The binder covers a mostly helical surface of a bacterial target, the RsbT co-antagonist protein RsbRD N-terminal domain-containing protein, where nonpolar side chains lie among polar and charged ones. It is a 64-residue minibinder that meets this surface with two helices and the loop between them.

Target sequence: MSSEERYGSLFRRAFEVLHGGQTEEEPVYRQAGETLEEFLARSRREALVPVLQALEGATPPQGLEEVHRLLLQAIRHAIEADAALVSQVRAYGCGDFQASMAHSQRVAELVAEGARLDRRLILALEERERQAPGTLASLGLAGLLPDRPGGHDSEEEE

Starting binder sequence: MSEAMRELLAEMKEKIERLAKALEELKELVEEAGGSPAHQELLDNVQTNLNKYKARYERLKAEA

Co-folded model of the target and the binder:
Amino acid sequence: MSSEERYGSLFRRAFEVLHGGQTEEEPVYRQAGETLEEFLARSRREALVPVLQALEGATPPQGLEEVHRLLLQAIRHAIEADAALVSQVRAYGCGDFQASMAHSQRVAELVAEGARLDRRLILALEERERQAPGTLASLGLAGLLPDRPGGHDSEEEE
Amino acid sequence: MSEAMRELLAEMKEKIERLAKALEELKELVEEAGGSPAHQELLDNVQTNLNKYKARYERLKAEA
């Protein structure tokens, strides 16, 4: 398997987890005494951490350096948001409502930053594909962008 | 109502209002980013937490 094919596989997995796609990465089981909110946040983090570590050690293909940087930032923000969510739930359960509210504010801020990064990431992928058509397909990422902003462009009819 | 309780309620109210404002901004950003299922779930979580904090605030205020 080429390093580009491995990079594309890692990218696709991370992108799908970030956008709430269904993945069958590694089984994650709810622990005794864990609330549903804690379980969901931990399971997302456990899916993202290994991919983050692998991408941090990877060299992006030529022309994808900015996309790579944005993806890493988005993953890190998602991981921090899930950690803050766990902290929020635990503080609430302990009756520390001031801390719980502070953690909820932190979650909202991290998710907002993550949403902005995700938008930039999608736009950067689209721009790269316009500059070098076929780039996403060559990496196995052809179906990664389900919402084509070029609906008006497709009116060119062949 | 004691001065300590008045200060606590004021701090809770301020944090609730800040969270409500953050939630409004987040809704706009998630819509601009395409409204992914992951973002919608986190929106729902933040909204649920806000509702819990408001209910707690009103309960404490009524008890004071």
């Amino acid at each position: 398997m080429s390093s580009e094919e491995r990079y594309g596989s890692l990218f696709r997995r991370a992108f799908e987890v970030l956008h709430g796609g269904q993945t069958e990465e590694e089984p994650v089981y709810r622990q005794a005494g864990e609330t549903l909110e804690e379980f969901l946040a931990r399971s997302r983090r456990e899916a993202l951490v290994p991919v983050l570590q692998a991408l941090e050690g990877a060299t992006p293909p030529q022309g994808l350096e900015e996309v790579h940087r944005l993806l890493l930032q988005a993953i890190r923000h998602a991981i921090e948001a899930d950690a803050a969510l766990v902290s929020q739930v635990r503080a609430y359960g302990c009756g520390d409502f001031q801390a719980s509210m502070a953690h909820s504010q932190r979650v909202a801020e991290l998710v907002a930053e993550g949403a902005r990064l995700d938008r930039r990431l999608i736009l950067a992928l689209e721009e790269r594909e316009r500059q070098a058509p076929g780039t996403l397909a060559s990496l196995g990422l052809a179906g990664l962008l389900p919402d084509r902003p070029g609906g008006h462009d497709s009116e060119e009819e062949e | 109502m004691s001065e300590a309780m008045r200060e606590l309620l004021a701090e809770m109210k301020e944090k609730i209002e800040r969270l409500a404002k953050a939630l409004e901004e987040l809704k706009e950003l998630v819509e601009e980013a395409g409204g992914s299922p992951a973002h919608q779930e986190l929106l729902d979580n933040v909204q649920t937490n806000l509702n819990k904090y408001k209910a707690r605030y009103e309960r404490l205020k009524a008890e004071a």

All structures and effects on binding described here are computed rather than measured, so they may be mistaken. Each round alters the best design so far and is compared with it. Changed residues always belong to the binder, and the partners they touch belong to the target.

## Round 1

Problem: Arg18 in helix 1 grazes target Gln105, and Arg56 in helix 2 rests on Phe97. How does Arg18→Phe/Arg56→Phe fare?

Solution: It scores far below the starting design and is dropped. The binder can no longer be placed reliably on the target, so no contacts reveal which change is responsible.

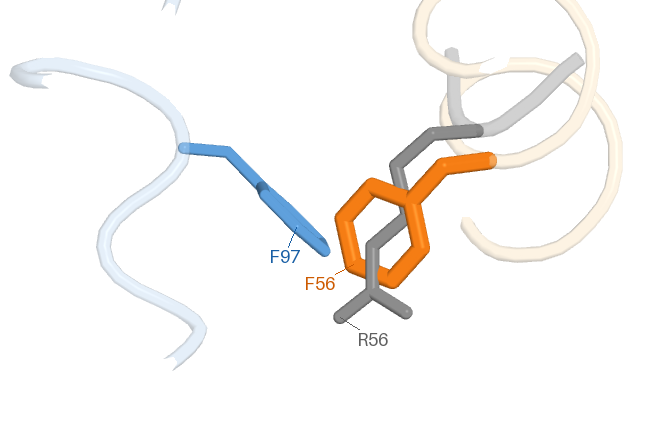
Arg56→Phe beside target Phe97, with the old side chain gray, the new one orange and the target blue. Only one of the repeated predictions is pictured each time, with dashes for its possible hydrogen bonds; some don't hold up in repeat predictions, and the text doesn't count them.

## Round 2

Problem: Ala38, early in helix 2, touches target His19. What does Ala38→Met do?

Solution: This design scores far above the start and is carried forward. Met38 reaches target Leu18, Arg44 and Ala78, so its long, flexible side chain probably fills space that alanine leaves empty.

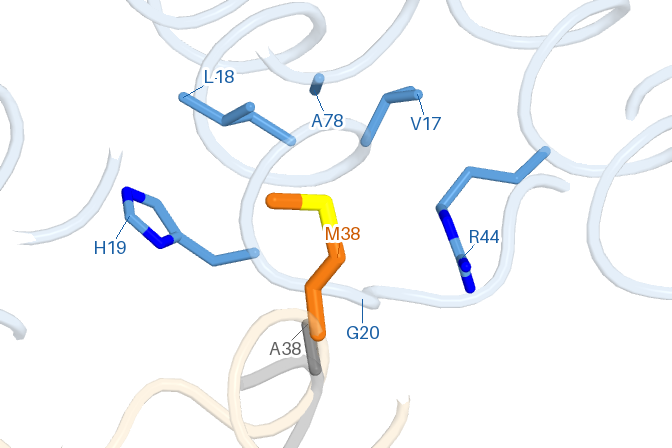
Ala38→Met among target Leu18, His19, Arg44 and Ala78.

## Round 3

Problem: In helix 2, Glu41 forms a salt bridge with target Arg44, and Arg56 lies against Phe97. What follows from Glu41→Phe/Arg56→Glu?

Solution: The pair scores above the best design so far, and both changes stay. Phe41 meets target Glu37, Leu40 and Leu85, while Glu56 still touches Phe97. Covering the leucines may outweigh the salt bridge, though neither change is tested alone.

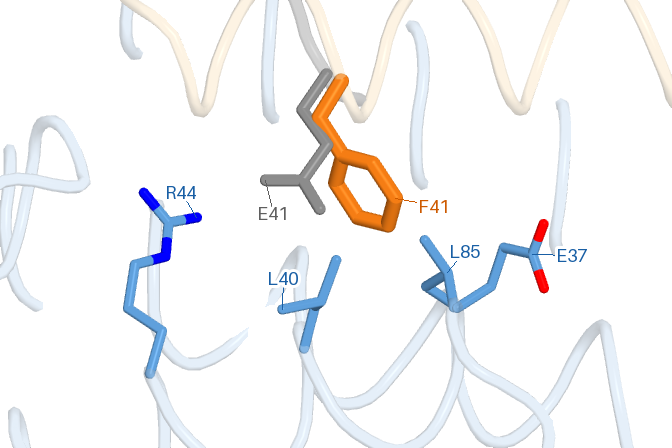
Glu41→Phe with target Glu37, Leu40, Arg44 and Leu85.

## Round 4

Problem: Leu19 in helix 1 contacts target Ser104 and Gln105, with a backbone hydrogen bond to the latter. Where does Leu19→Met land?

Solution: It scores below the best design so far, so leucine remains. Methionine keeps both partners but loses the hydrogen bond, and binder Leu26 and Leu29 each lose some packing. Branched leucine may seat the helix better.

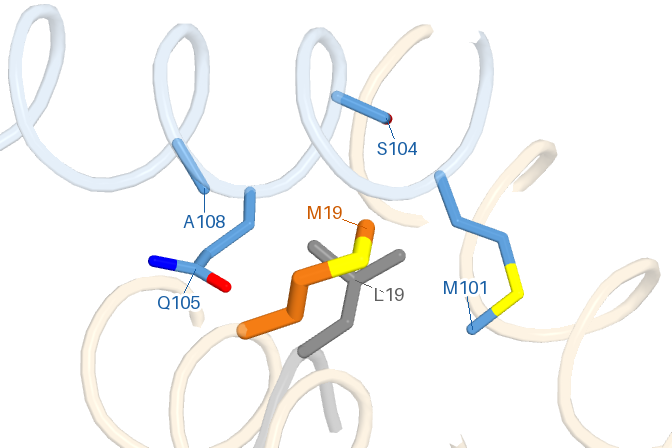
Leu19→Met near target Ser104 and Gln105.

## Round 5

Problem: Leu29, late in helix 1, sits against target Ala112 and Arg116. What is the effect of Leu29→Tyr?

Solution: Tyrosine scores far below leucine and is discarded. It touches target Ala115 and Arg116 and hydrogen-bonds to the Arg116 backbone, but binder Ala33 loses Ala115. The ring is probably too bulky for this spot.

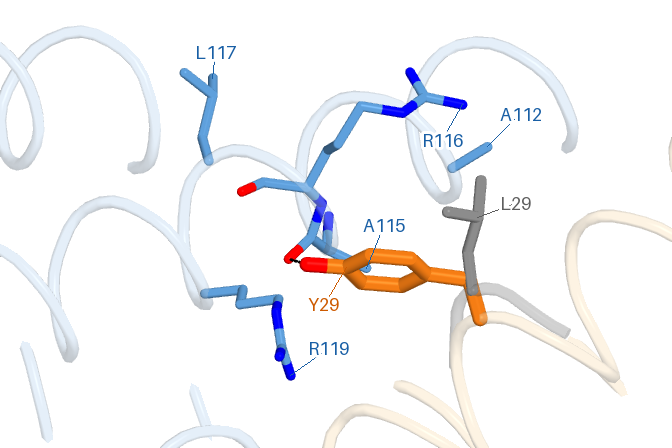
Leu29→Tyr beside target Ala112, Ala115 and Arg116.

## Round 6

Problem: In helix 1, Lys15 hydrogen-bonds to target Gln98 and leans on Met101, which Ile16 only brushes. How does Lys15→Tyr/Ile16→Phe compare?

Solution: Scoring far below the best design so far, it is not kept. Tyr15 retains target Met101 but loses Gln98, and Phe16 finds no lasting partner. Binder Leu19 also parts from Gln105, suggesting that one or both rings unsettle the helix.

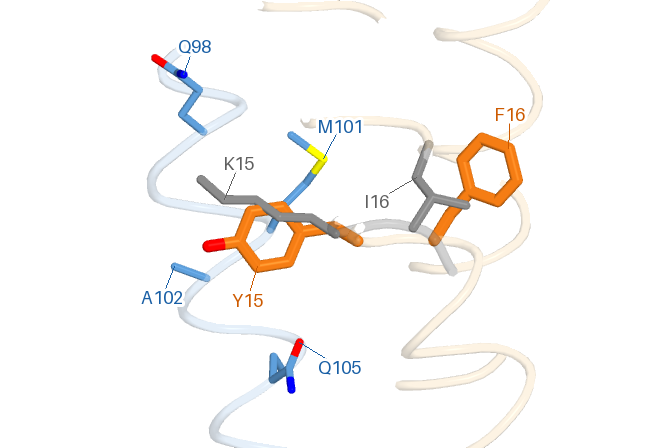
Lys15→Tyr/Ile16→Phe with target Gln98, Met101 and Gln105.

## Round 7

Problem: Met38 touches target His19 and Arg44, while its helix 2 neighbor His39 contacts Val111 and Ala115 and hydrogen-bonds to Asp118. What happens with Met38→Ile/His39→Tyr?

Solution: The variant scores below the best design so far and is set aside. Ile38 keeps only target Arg44, and Tyr39 meets Gly114 and Asp118 without the hydrogen bond. Losing either that bond or the reach to His19 could account for the drop.

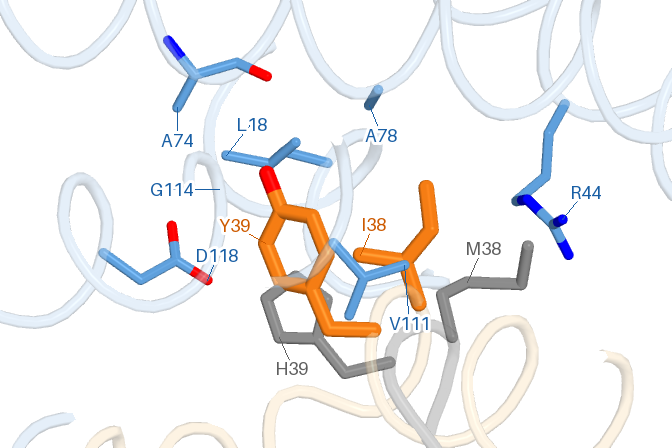
Met38→Ile/His39→Tyr among target Arg44, Val111, Gly114 and Asp118.

## Round 8

Problem: Leu26 in helix 1 lies on target Ala108, Val111 and Ala112. What comes of Leu26→Arg?

Solution: Leucine stays, because arginine scores far below it. Arg26 touches the alanines but loses Val111, and the binder shifts on the target. This nonpolar patch probably offers nothing to compensate for burying a charge.

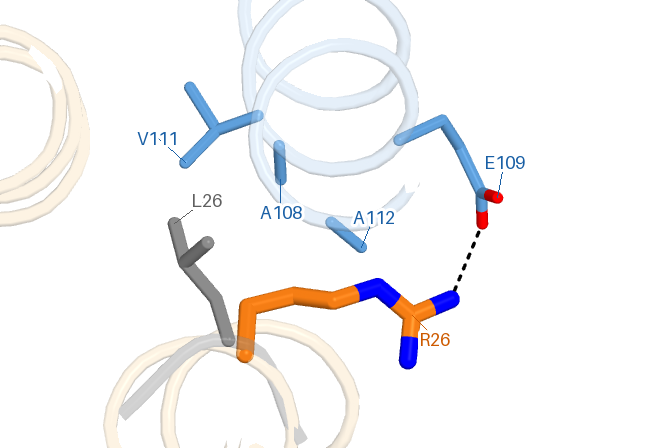
Leu26→Arg over target Ala108, Val111 and Ala112.

## Round 9

Problem: Ile16 in helix 1 makes only glancing contact with target Met101. How does Ile16→Val fare?

Solution: The two score about level, and isoleucine is retained. Valine also just skims Met101, so the missing carbon seems to contribute little.

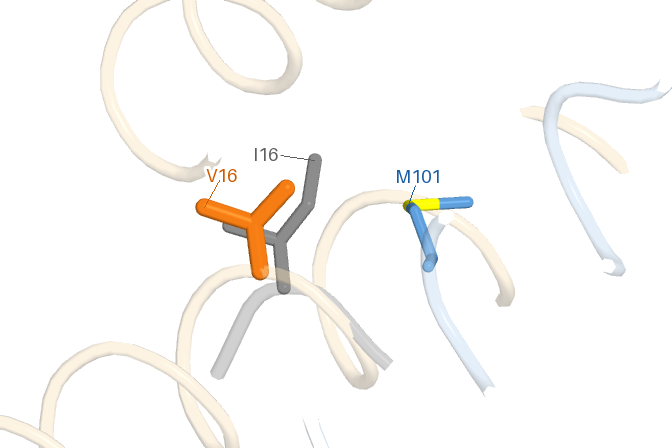
Ile16→Val near target Met101.

## Round 10

Problem: Ala22 in helix 1 grazes target Gln105 and Ala108, and Pro37 at the start of helix 2 grazes His19. What does Ala22→Asn/Pro37→Tyr do?

Solution: It scores below the best design so far and is dropped. Asn22 hydrogen-bonds to target Gln105, and the Tyr37 backbone bonds to that of His19. These added contacts do not explain the decline.

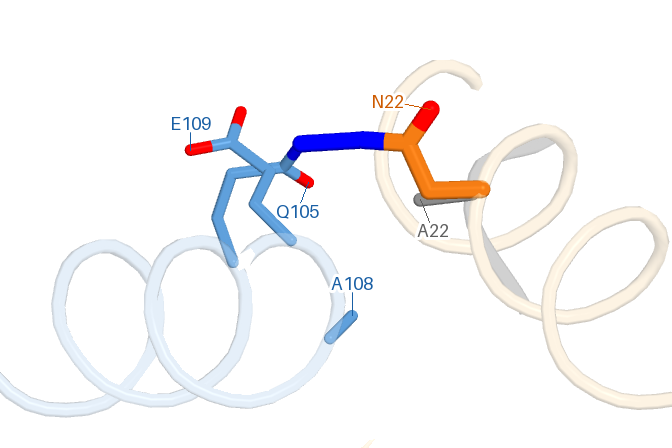
Ala22→Asn with target Gln105, Ala108 and Glu109.

## Round 11

Problem: In helix 2, Phe41 covers target Glu37, Leu40 and Leu85. Tyr53 nestles against Tyr92 and Met101 and hydrogen-bonds to Gln88, Ser100 and Ser104. Where does Phe41→His/Tyr53→Asn land?

Solution: The pair scores below the best design so far, and neither change stays. His41 bonds to the target Glu37 backbone but loses Leu85, while Asn53 keeps only Met101. Asparagine is likely too short for tyrosine's hydrogen-bond network, though reduced leucine coverage may also matter.

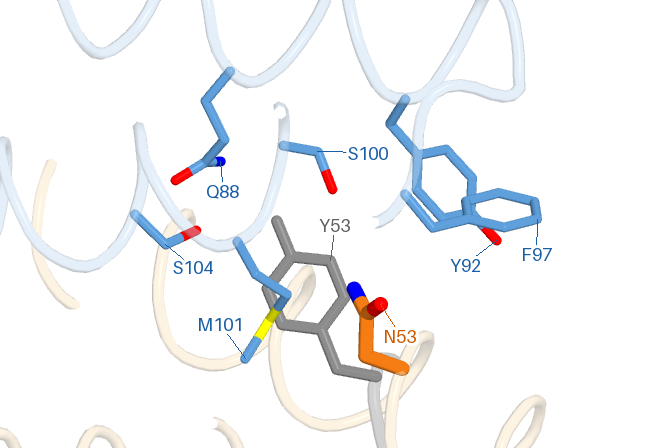
Tyr53→Asn among target Gln88, Tyr92, Ser100, Met101 and Ser104.

## Round 12

Problem: Midway along helix 2, Asn45 touches target Leu85, and Val46 touches Val107 and Ala108. What follows from Asn45→Val/Val46→Gly?

Solution: The result is essentially a tie, and the best design so far stands. Val45 contacts target Glu37, while Gly46 has no stable partner. Either the original contacts matter little or the changes offset each other.

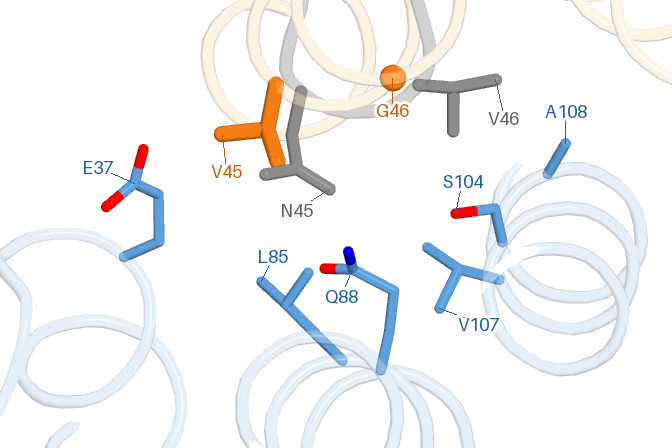
Asn45→Val/Val46→Gly with target Glu37, Leu85, Val107 and Ala108.

## Round 13

Problem: Glu11 in helix 1 hardly reaches target Gln98. What is the effect of Glu11→Leu?

Solution: Leucine scores about the same as glutamate and is not adopted. It does settle against Gln98, but covering a polar residue at the rim probably brings little benefit.

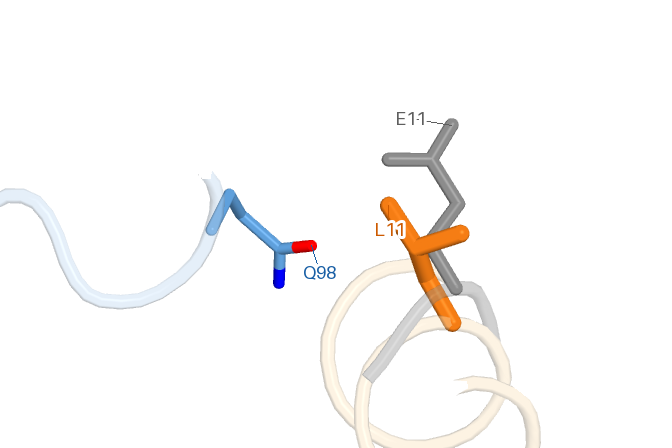
Glu11→Leu beside target Gln98.

## Round 14

Problem: Ala22 lightly touches target Gln105 and Ala108, while Leu42 in helix 2 rests on Val107 and Val111. How does Ala22→Ser/Leu42→Lys compare?

Solution: This combination scores below the best design so far and is discarded. Ser22 hydrogen-bonds to target Gln105, and Lys42 gains Ala81 and a salt bridge with Asp82 but loses Val107. Binder Ser36 and Met38 also lose His19. The new polar bonds may not repay the lost packing.

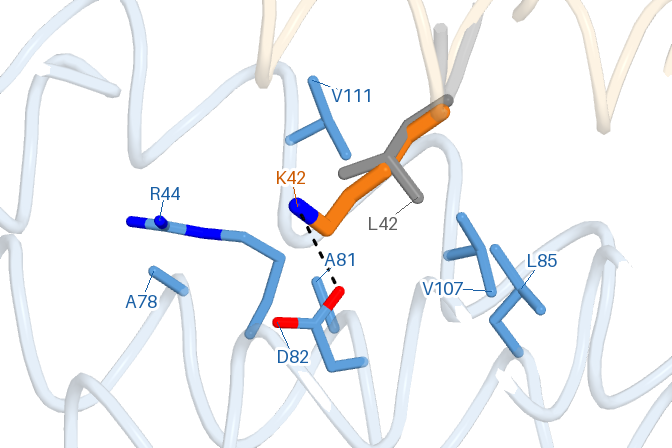
Leu42→Lys among target Ala81, Asp82, Val107 and Val111.

## Round 15

Problem: In helix 1, Glu11 skims target Gln98 and Ile16 skims Met101. What happens with Glu11→Thr/Ile16→Tyr?

Solution: It scores far below the best design so far and goes no further. Both new residues remain marginal to the interface, so their own contacts offer no explanation. Binder Leu19 and Ser36 lose hydrogen bonds to target Gln105 and His19, suggesting an indirect effect, perhaps from again placing a ring at position 16.

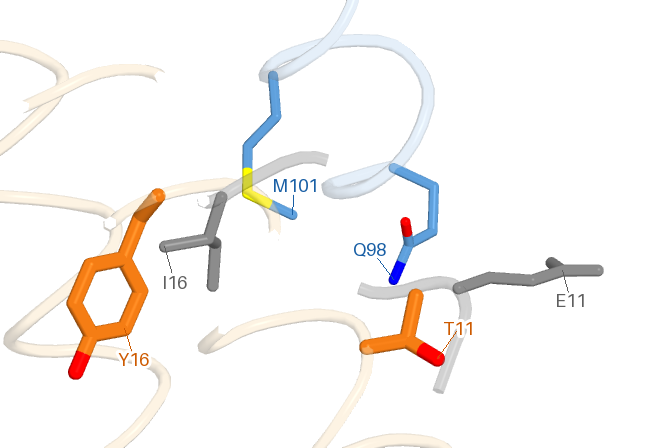
Glu11→Thr/Ile16→Tyr near target Gln98 and Met101.

## Round 16

Problem: Leu29 in helix 1 contacts target Ala112 and Arg116, and Leu42 in helix 2 contacts Val107 and Val111. What comes of Leu29→Ala/Leu42→Tyr?

Solution: Together they score above the best design so far and are carried forward. Ala29 keeps target Ala112. Tyr42 holds both valines, adds Leu85 and hydrogen-bonds to the side chain and backbone of Asp82. A ring with a polar tip plausibly suits this mixed site, although its share cannot be separated from that of Ala29.

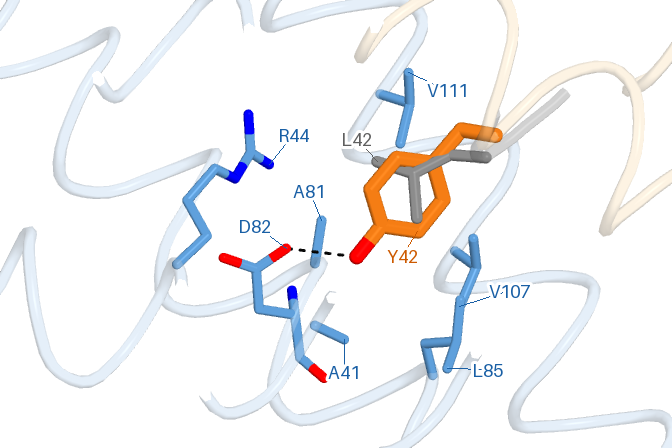
Leu42→Tyr with target Asp82, Leu85, Val107 and Val111.

## Round 17

Problem: Ala22 brushes target Gln105 and Ala108, and Phe41 lies across Glu37, Leu40 and Leu85. How does Ala22→Ile/Phe41→Asn fare?

Solution: The variant is dropped, as it scores below the best design so far. Ile22 presses against target Gln105, Ala108 and Glu109, but Asn41 makes no lasting contact and binder Tyr42 loses Leu85. Uncovering the leucines may cost more than the new packing returns.

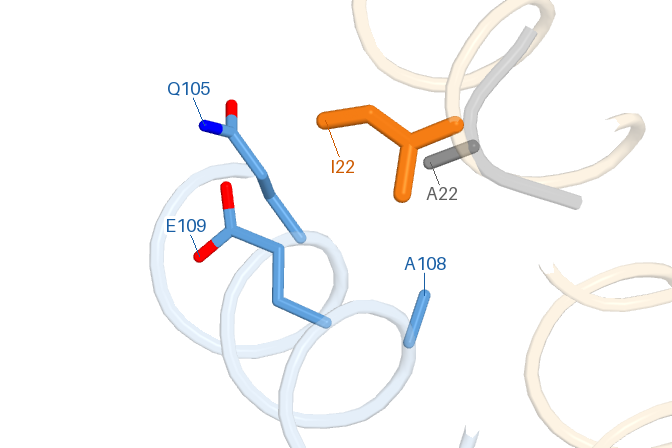
Ala22→Ile beside target Gln105, Ala108 and Glu109.

## Round 18

Problem: In helix 1, Arg18 and Glu32 make only faint contact with target Gln105 and Arg119, respectively. What does Arg18→Phe/Glu32→Gln do?

Solution: It scores roughly level with the best design so far, which stays. Both contacts remain faint, so neither charge seems essential. The tolerance of Phe18 here points toward Phe56 as the trouble in round 1, though the surrounding design differs.

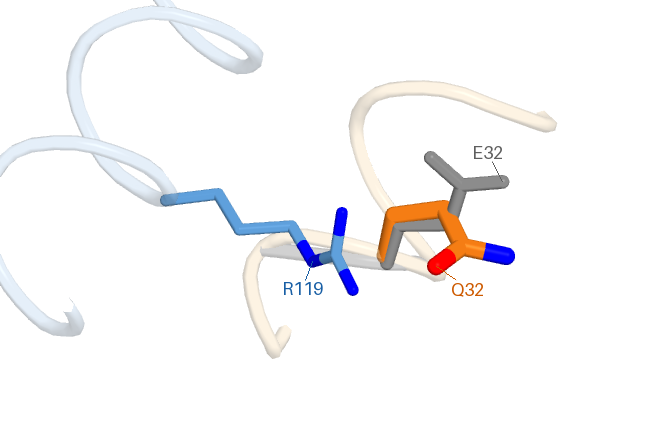
Glu32→Gln near target Arg119.

## Round 19

Problem: Ala22 grazes target Gln105 and Ala108, while Tyr42 bonds to Asp82 and covers Leu85, Val107 and Val111. Where does Ala22→Asn/Tyr42→Glu land?

Solution: It scores below the best design so far and is not kept. Asn22 scarcely meets the target. Glu42 forms a salt bridge with target Arg44 but loses Leu85 and Val107 and sits close to the negative Asp82. Repulsion and lost packing are likely causes, though Asn22 may contribute.

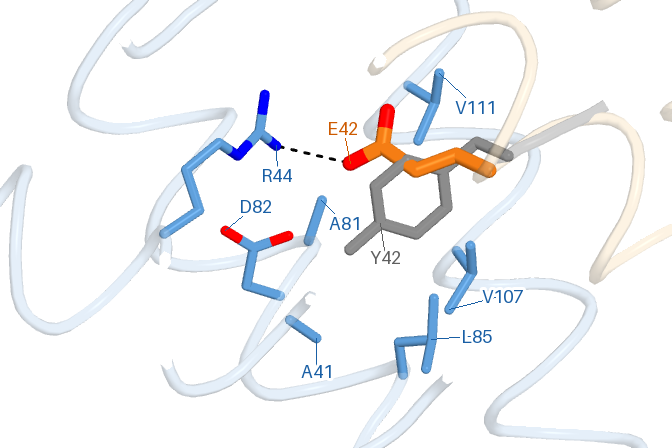
Tyr42→Glu among target Arg44, Asp82, Leu85, Val107 and Val111.

## The final design and what the target wants

The best design overall comes from round 16. It carries Leu29→Ala/Ala38→Met/Glu41→Phe/Leu42→Tyr/Arg56→Glu, scores far above the start and has a confidently predicted interface.

Final binder sequence: MSEAMRELLAEMKEKIERLAKALEELKEAVEEAGGSPMHQFYLDNVQTNLNKYKAEYERLKAEA

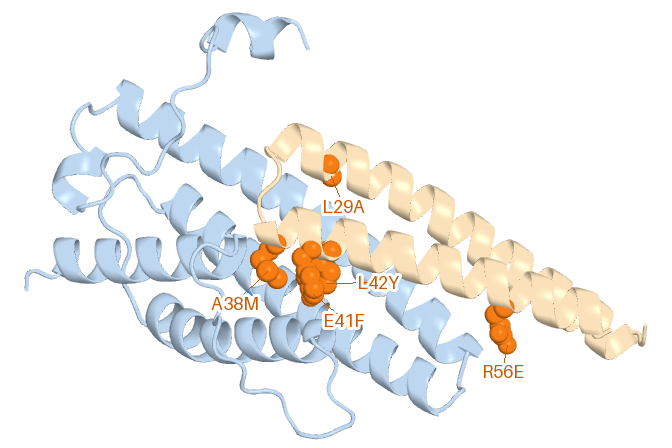
The whole final complex, with the target pale blue, the binder pale orange and side chains that differ from the start as orange spheres.

On binder helix 2, the predictions favor a long nonpolar side chain at position 38, where methionine reaches target Leu18, His19 and Arg44. This is the only gain traced to a single change. Paired changes support Phe41 over target Leu40 and Leu85, along with rings that both pack and hydrogen-bond: His39 to target Asp118, Tyr42 to Asp82, and Tyr53 to Gln88 and Ser100.

On helix 1, they favor leucine at position 19 against target Ser104, leucine at 26 against Val111 and Ala112, and alanine or leucine at 29. Lys15, bonded to target Gln98, and an aliphatic residue at 16 also appear worth keeping.

The predictions disfavor arginine at binder position 26, tyrosine at 29 and methionine at 19. Less certainly, since the evidence comes from pairs, they disfavor rings at 16, phenylalanine at 56, polar replacements for Phe41, either charge at 42 and side chains larger than alanine at 22. An added hydrogen bond or salt bridge is not enough to improve predicted binding, and it looks most useful when the nonpolar packing around it is preserved.